The target is the reactive intermediate/imine deaminase from Coxiellaceae bacterium: MTISSIHTDNAAQPIGPYQQACCFEKILWTSGQIGLHPETGTLTQDPQKQIQQALDNCQAILQAGNSDWQHVIKATLFTTDMTLMPIINDLYTTHLGSHRPARSCVEVSQLPKGACFEIELVAIQNPTN

The starting binder is a nanobody, numbered sequentially along its chain: QVQLVESGGGLVQAGGSLRLSCAASGSKVKENLMGWYRQAPGKQRELVAAISRGDLAIYADSVKGRFTISRDNAKNTVYLQMNSLKPGDTAVYYCNLTKISYGGERDYWGQGTQVTVSS

Predicted starting complex, target first:
Amino acid sequence: MTISSIHTDNAAQPIGPYQQACCFEKILWTSGQIGLHPETGTLTQDPQKQIQQALDNCQAILQAGNSDWQHVIKATLFTTDMTLMPIINDLYTTHLGSHRPARSCVEVSQLPKGACFEIELVAIQNPTN
Amino acid sequence: QVQLVESGGGLVQAGGSLRLSCAASGSKVKENLMGWYRQAPGKQRELVAAISRGDLAIYADSVKGRFTISRDNAKNTVYLQMNSLKPGDTAVYYCNLTKISYGGERDYWGQGTQVTVSS
Repeated sequence: MTISSIHTDNAAQPIGPYQQACCFEKILWTSGQIGLHPETGTLTQDPQKQIQQALDNCQAILQAGNSDWQHVIKATLFTTDMTLMPIINDLYTTHLGSHRPARSCVEVSQLPKGACFEIELVAIQNPTN
Repeated sequence: QVQLVESGGGLVQAGGSLRLSCAASGSKVKENLMGWYRQAPGKQRELVAAISRGDLAIYADSVKGRFTISRDNAKNTVYLQMNSLKPGDTAVYYCNLTKISYGGERDYWGQGTQVTVSS
């Protein structure tokens, strides 16, 4: 039984003591993703672009972990402003298509780097081919 | 009974400015996501701008830098300042209020105001 970690240059690099994702027994847990750019490490002030970048970071981590949005079983969303949920939902649904994993969303007082949105995922890895 | 009444539309020459207003009743603009959408003939309704409870503003790429969404909480009114107007901005503009509740999202729409930009 071994915990492994996932790393990709196509998602934001960790800014603290964590991995982009960890895997155990074909289950993948991502760290919380905010809209940090994977190359520059910067956070745009544009809320919609923050949300899109956070989702794109998740996509890159899923791919590096041999998974995808269709294999997500749980999503946990954090926002500093719950009234952004219609915008969040629109962008989130573009990634998920018709798939509907279990989901929680909560409003928080602050997120790292002053982000307006953060998301973490639990997903099933594809069988080894 | 949420009601939204848009005003301020009209005919304007390219390069000109208009300010749209949306007076709300039955719900508070300060507590909800407020938005402006537009629909040109034969096209789908598209988001133009939105402002969150926390004053986070979102703009369509085609209007960024030219349009500004704002609100006056005391008057329960949302505005869209439209500068440097182009013929492609011609559309019916709709005010939107989106309520977040335990049971989901509920959208409320105004009747729309026509904006026509002549070349």

Structures and outcomes alike are computed, so every statement about binding rests on predicted interfaces and none on measurement.

The first variant makes four substitutions in the starting binder: E31Y, N32Q, G54D and E105W. E31 and N32 in CDR1 only graze target T83, the backbone of G54 in CDR2 hydrogen-bonds to target D81, and E105 in CDR3 rests against target P86 while hydrogen-bonding to N89. Predicted affinity falls sharply. No reliable pose emerges, and no single substitution can be blamed. The starting design remains the parent.

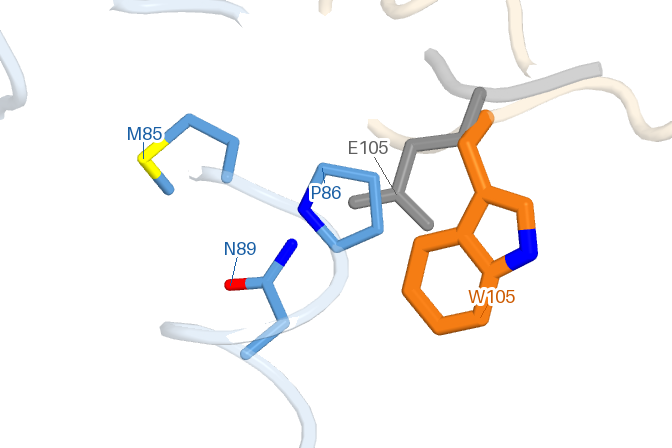
E105W overlaid on the parent's pose near target M85, P86 and N89, with the old side chain gray, the new one orange and target residues blue. Throughout, dashed lines are the polar contacts of just the one model drawn; some don't hold up in repeat predictions, and the text doesn't count them.

E105I alone replaces the glutamate that meets target P86 and N89 with a branched hydrocarbon. This variant comes out behind in the prediction and is dropped. The binder shifts, leaving I105 only faintly in contact with target K49, Q53 and D56, and binder residues 52 to 54 lose contacts with target D81, T83 and L84. The N89 hydrogen bond may help hold this parent in place.

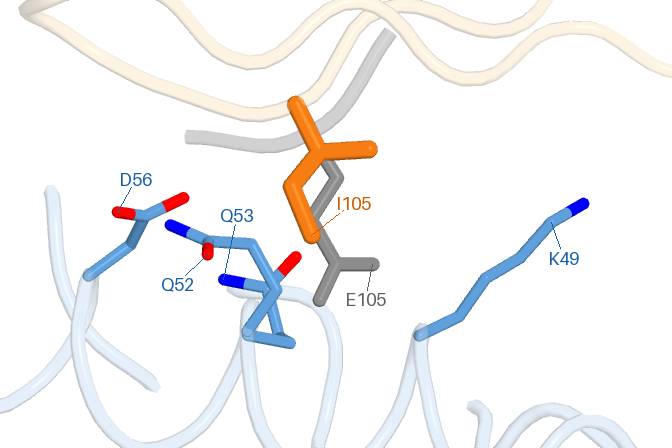
E105I near target K49, Q53 and D56, with the parent overlaid on the variant's pose.

G54D alone adds an acidic side chain where the binder's backbone bonds to target D81. Predicted affinity is essentially unchanged, and the parent stays. The pose is different, however, and D54 has no consistent partner. Repulsion from D81 could explain the move, but the contacts do not explain the even outcome.

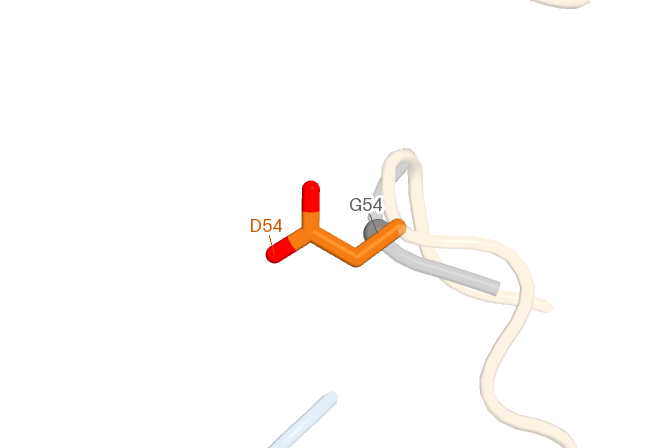
G54D, with the parent overlaid on the variant's pose and no target residue close enough to draw.

G54R changes the same glycine beside target D81, while I100V shortens a CDR3 residue lying against target P86. The pair is favored by the calculation and becomes the parent. R54 keeps the backbone bond to D81, lies along that residue, hydrogen-bonds to the backbone of target T80 and forms a salt bridge with target E107. V100 contacts target M85 as well as P86. Arginine plausibly suits this acidic patch, though either substitution could account for the gain.

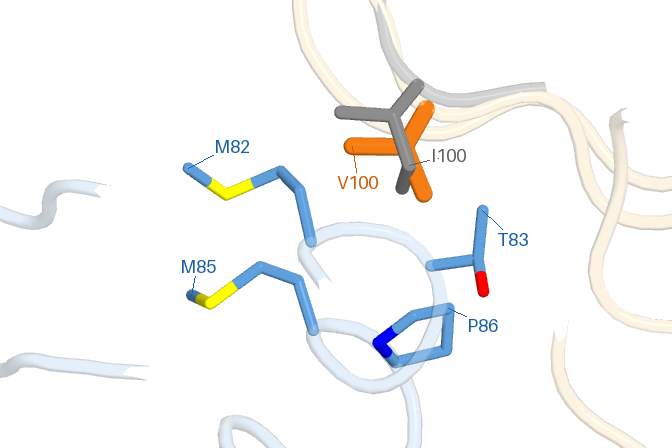
I100V beside target M82, T83, M85 and P86.

Next, L33T and L56I alter two binder leucines. L33 in CDR1 covers target T83, P86 and I87, and L56 in CDR2 sits against target P47 and L84. The combination is predicted to be very harmful and is discarded. The complex cannot be modelled with confidence. Both new residues branch close to the backbone and may fit these nonpolar surfaces poorly, but their effects are not separated.

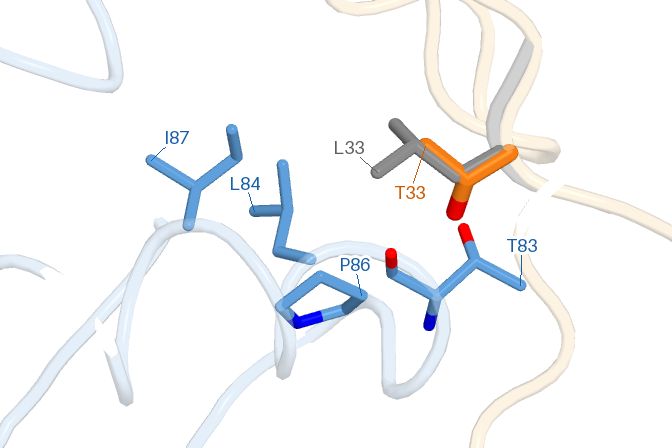
L33T overlaid on the parent's pose near target T83, L84, P86 and I87.

L56Y puts an aromatic ring in place of the leucine touching target P47 and L84. Predicted affinity rises, and this variant is the new parent. Y56 preserves both contacts, extends to target D81 and C116, and hydrogen-bonds to target T80. The gain belongs to this one substitution, probably because the ring covers more surface while its hydroxyl finds a polar partner.

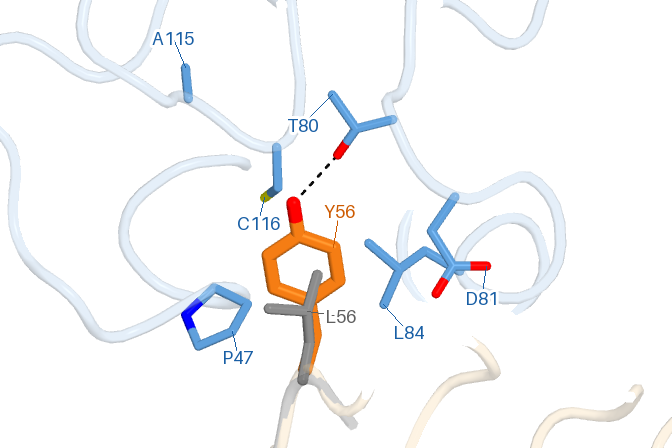
L56Y among target P47, T80, D81, L84 and C116.

E105I is tried on this parent, whose glutamate still meets target P86 and N89. The calculation shows no real preference, so E105 stays. I105 keeps the P86 contact and gives up the N89 hydrogen bond. The same substitution was predicted to harm the starting design, so the intervening changes may have made the pose less dependent on that bond.

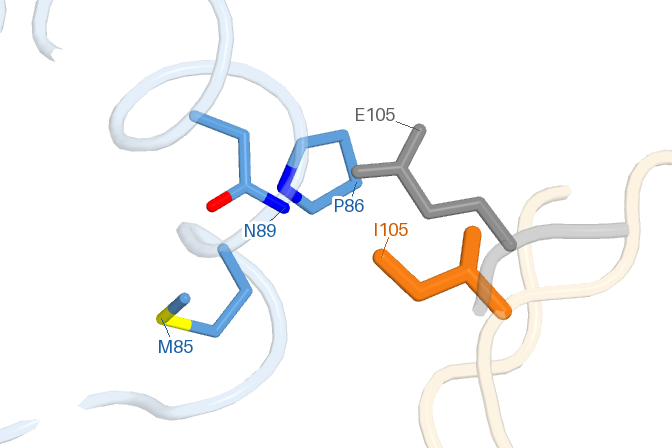
E105I beside target M85, P86 and N89.

R54L removes the arginine that contacts target T80 and D81 and pairs with target E107. It is predicted to be harmless but brings no gain, and R54 is retained. L54 still lies against D81 and keeps the backbone bond, while the T80 bond and the salt bridge disappear. A positive charge here therefore seems dispensable in this parent.

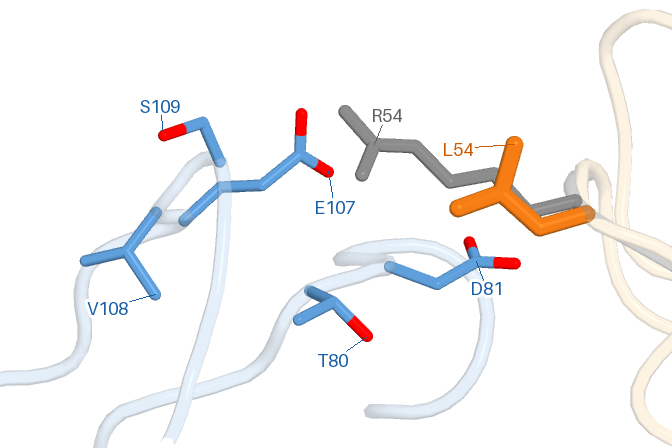
R54L near target T80, D81 and E107.

L33H exchanges the leucine against target P86 and I87 for histidine. The variant comes out far behind in the prediction and is set aside. It yields no trustworthy pose. Because this is a single substitution, position 33 is clearly sensitive, perhaps because a polar ring is costly to bury against proline and isoleucine.

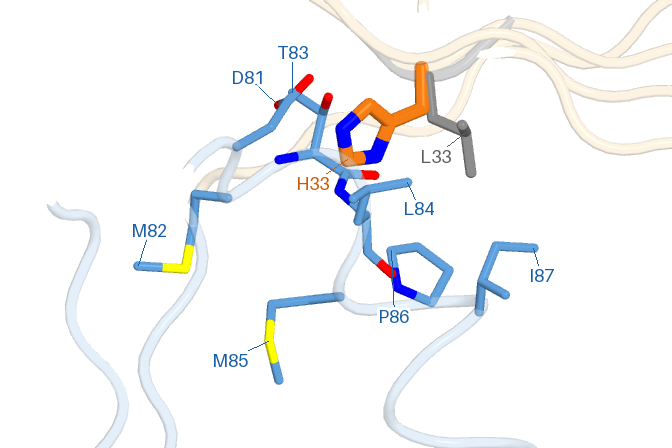
L33H overlaid on the parent's pose near target T83, P86 and I87.

L33F changes that same leucine over target P86 and I87, together with Y59F at a CDR2 residue that just brushes target Q48. Predicted affinity holds about level, and the parent is kept. F33 contacts target T83, P86 and I87, while F59 remains marginal. Since a phenyl ring can be accommodated, histidine's polarity looks a likelier problem than its size.

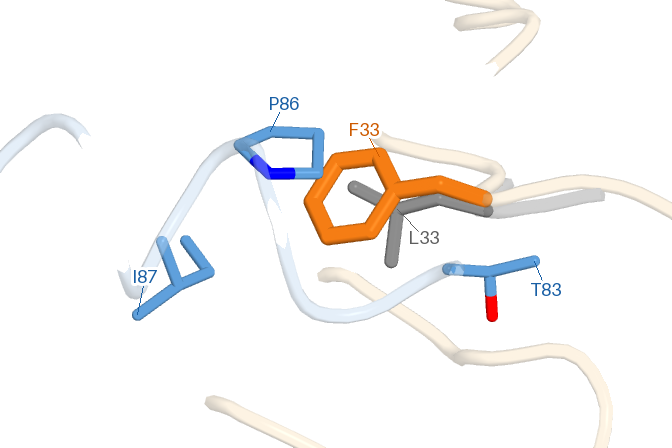
L33F beside target T83, P86 and I87.

S52N and Y56F both fall in CDR2. S52 hydrogen-bonds to target D81 and touches L84, while Y56 spans target P47, D81, L84 and C116 and bonds to T80. The calculation strongly disfavors the pair, which is not kept. No dependable pose results. Phenylalanine lacks the hydroxyl, but leucine served here without one, so crowding by the larger N52 is also a plausible cause.

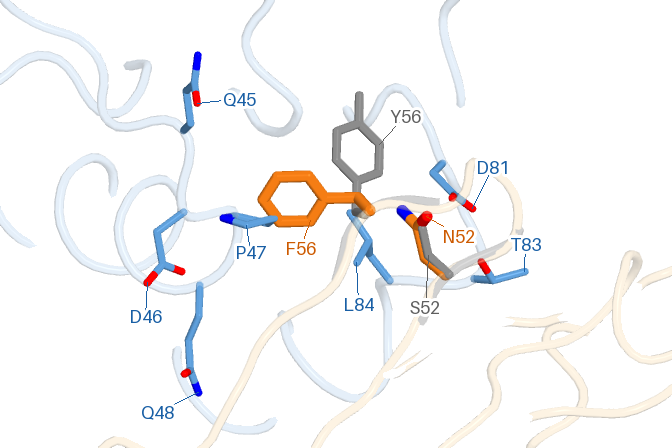
Y56F and S52N overlaid on the parent's pose near target P47, D81 and L84.

Another variant combines D55G, A57L, Y102P and E105I. In CDR2, D55 and A57 make only slight contact with target D81 and P47, respectively. In CDR3, Y102 has no lasting target contact, and E105 meets target P86 and N89. This set comes out ahead in the prediction and becomes the parent.

G55 and L57 stay peripheral, P102 stays off the target, and I105 now rests against target M85 and P86. Removing an acid near D81 or changing loop flexibility might help. E105I alone made no predicted difference on the same parent, so its contacts do not settle the cause.

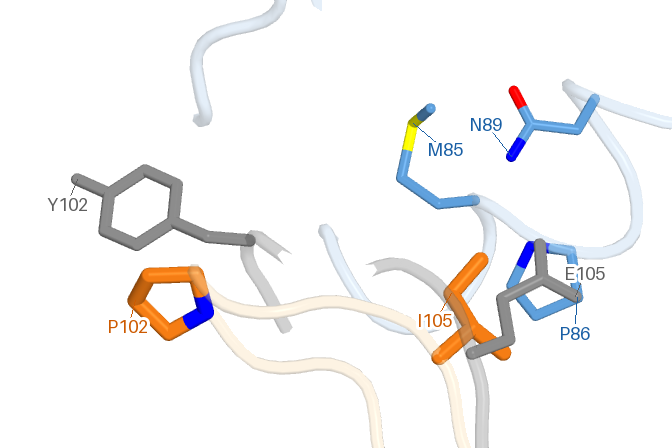
E105I and Y102P, with target M85, P86 and N89.

R54P, Y56H, I58T and I105Y follow. R54 engages target T80, D81 and E107, and Y56 fills the site around target P47 and L84. I58 in CDR2 contacts target P47, Q48 and I87, and I105 lies on target M85 and P86. Predicted affinity falls steeply, leaving the parent in place. No convincing complex forms in the model. Proline may distort the backbone that bonds to D81, and histidine and threonine offer less nonpolar surface, but the causes are entangled.

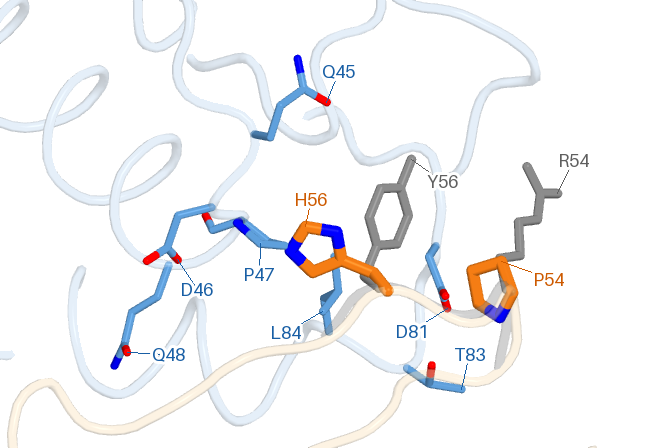
Y56H and R54P overlaid on the parent's pose near target P47, D81 and L84.

L33A, S52R, R54L and V100Y span all three CDRs. L33 covers target T83, P86 and I87, S52 and R54 both bond to target D81, and V100 nestles against target M82, T83 and P86. The set is heavily disfavored by the calculation and is dropped. Its pose is unresolved. R54L was predicted to be harmless earlier, so suspicion falls more on lost packing at 33 or added bulk at 52 and 100.

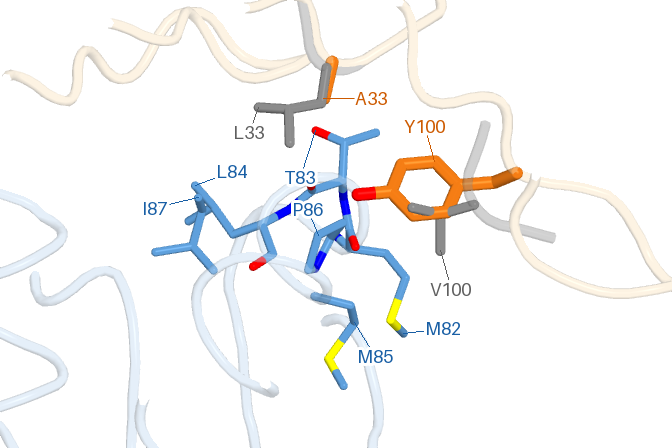
V100Y and L33A overlaid on the parent's pose near target M82, T83, P86 and I87.

E31Q accompanies V100Y in the next variant. Binder E31 skims target T83, and V100 contacts target M82, T83 and P86. These substitutions are predicted to be harmful, and the parent stands. Q31 is as marginal as the glutamate, whereas Y100 retains only the M82 contact. The ring may be too large for the valine's niche, although its effect is not isolated.

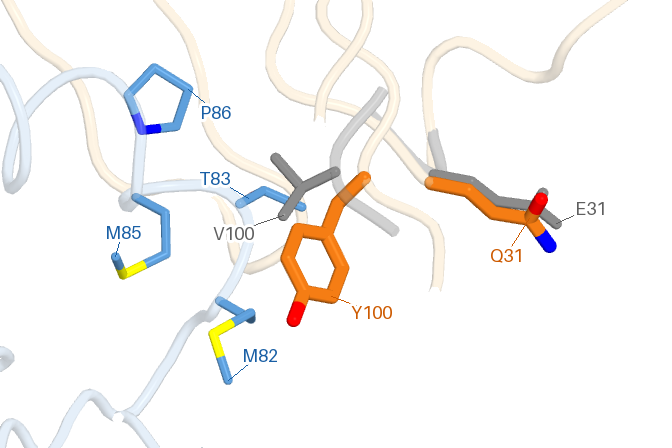
V100Y and E31Q, with target M82, T83, M85 and P86.

R106I replaces a CDR3 arginine that has no stable contact with the target. The prediction hardly moves, so R106 stays. I106 also finds no partner, which probably explains why losing the charge matters so little.

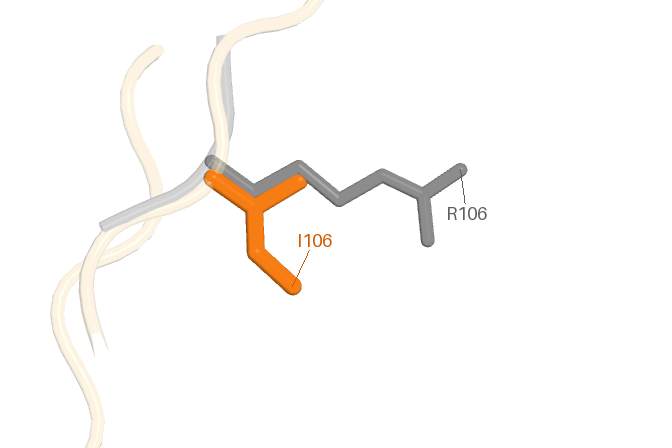
R106I, with no target residue close enough to draw.

S52D, R53F, L57Y and I58D rework CDR2. S52 bonds to target D81. R53 makes backbone bonds to target D81 and T83 and salt bridges with D81 and E107. L57 grazes target P47, and I58 contacts target P47, Q48 and I87. The variant lands far behind in the prediction and is discarded. The model gives no credible pose. Adding an acid beside D81, removing the salt bridges and burying a charge at 58 could each contribute.

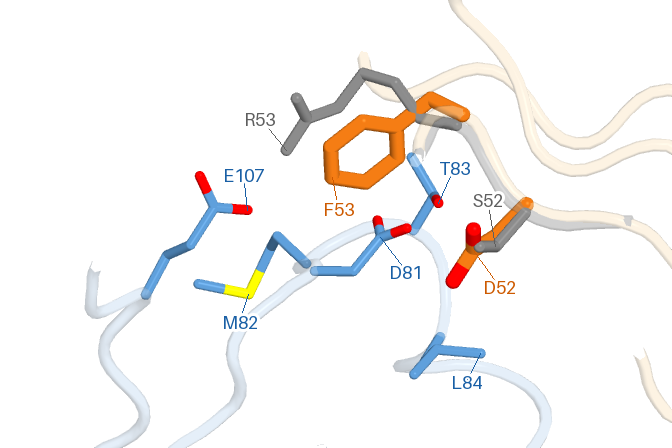
R53F and S52D overlaid on the parent's pose near target D81, T83, L84 and E107.

R53Y, Y56M, I58E and I105V are tested together. R53 pairs with target D81 and E107, Y56 bonds to target T80, I58 lies against target P47 and I87, and I105 touches target M85 and P86. Predicted affinity drops a long way, and the parent is retained. The binder cannot be placed reliably. As in the previous variant, R53 is lost and position 58 turns acidic, which suggests that one or both matter without proving either.

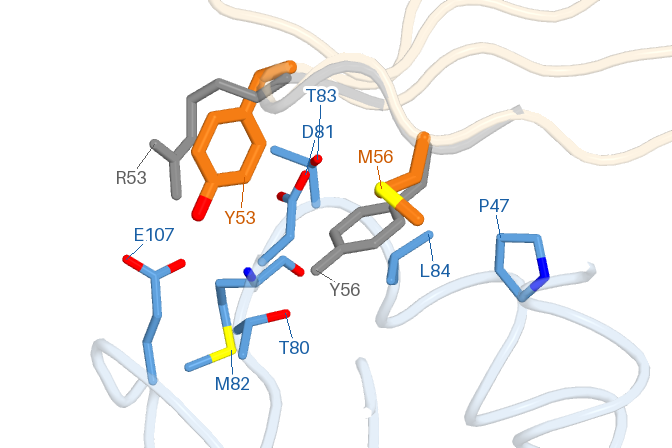
Y56M and R53Y overlaid on the parent's pose near target P47, T80, D81 and E107.

The best design carries G54R, D55G, L56Y, A57L, I100V, Y102P and E105I. It comes out far ahead of the starting binder in the prediction, with a confidently modelled interface: QVQLVESGGGLVQAGGSLRLSCAASGSKVKENLMGWYRQAPGKQRELVAAISRRGYLIYADSVKGRFTISRDNAKNTVYLQMNSLKPGDTAVYYCNLTKVSPGGIRDYWGQGTQVTVSS

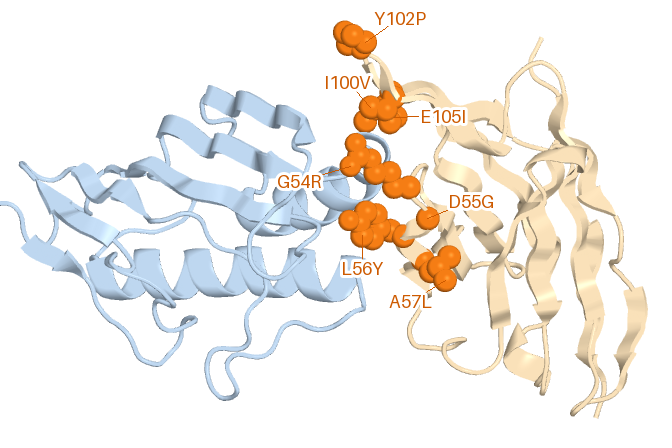
The final complex, with the target pale blue, the binder pale orange and side chains that differ from the start as orange spheres.

For this target, the predictions favor a binder that meets the polar patch of T80, D81 and E107 with CDR2 and covers the neighboring nonpolar surface. At the polar patch, they favor keeping the small hydrogen-bonding S52 and the positively charged R53, though neither is tested alone. Binder position 54 accepts arginine or leucine, both of which preserve the backbone bond to target D81. Tyrosine at 56 gives the clearest single predicted gain, joining nonpolar contact at target P47 and L84 to a hydrogen bond with T80.

Around target P86 and I87, the calculation favors leucine or phenylalanine at binder position 33, isoleucine at 58 and a compact aliphatic residue at 100. Position 105 accepts glutamate or, once the other interface changes are in place, isoleucine. Binder T98 against target P86, and the salt bridge from framework K64 to target D46, are present in both the starting and final models but go untested.

Histidine at 33 is the clearest thing the predictions advise against. On weaker evidence from combined substitutions, they also disfavor small residues at 33, larger or charged ones at 52, loss of R53, proline at 54, polar or acidic residues at 58 and tyrosine at 100.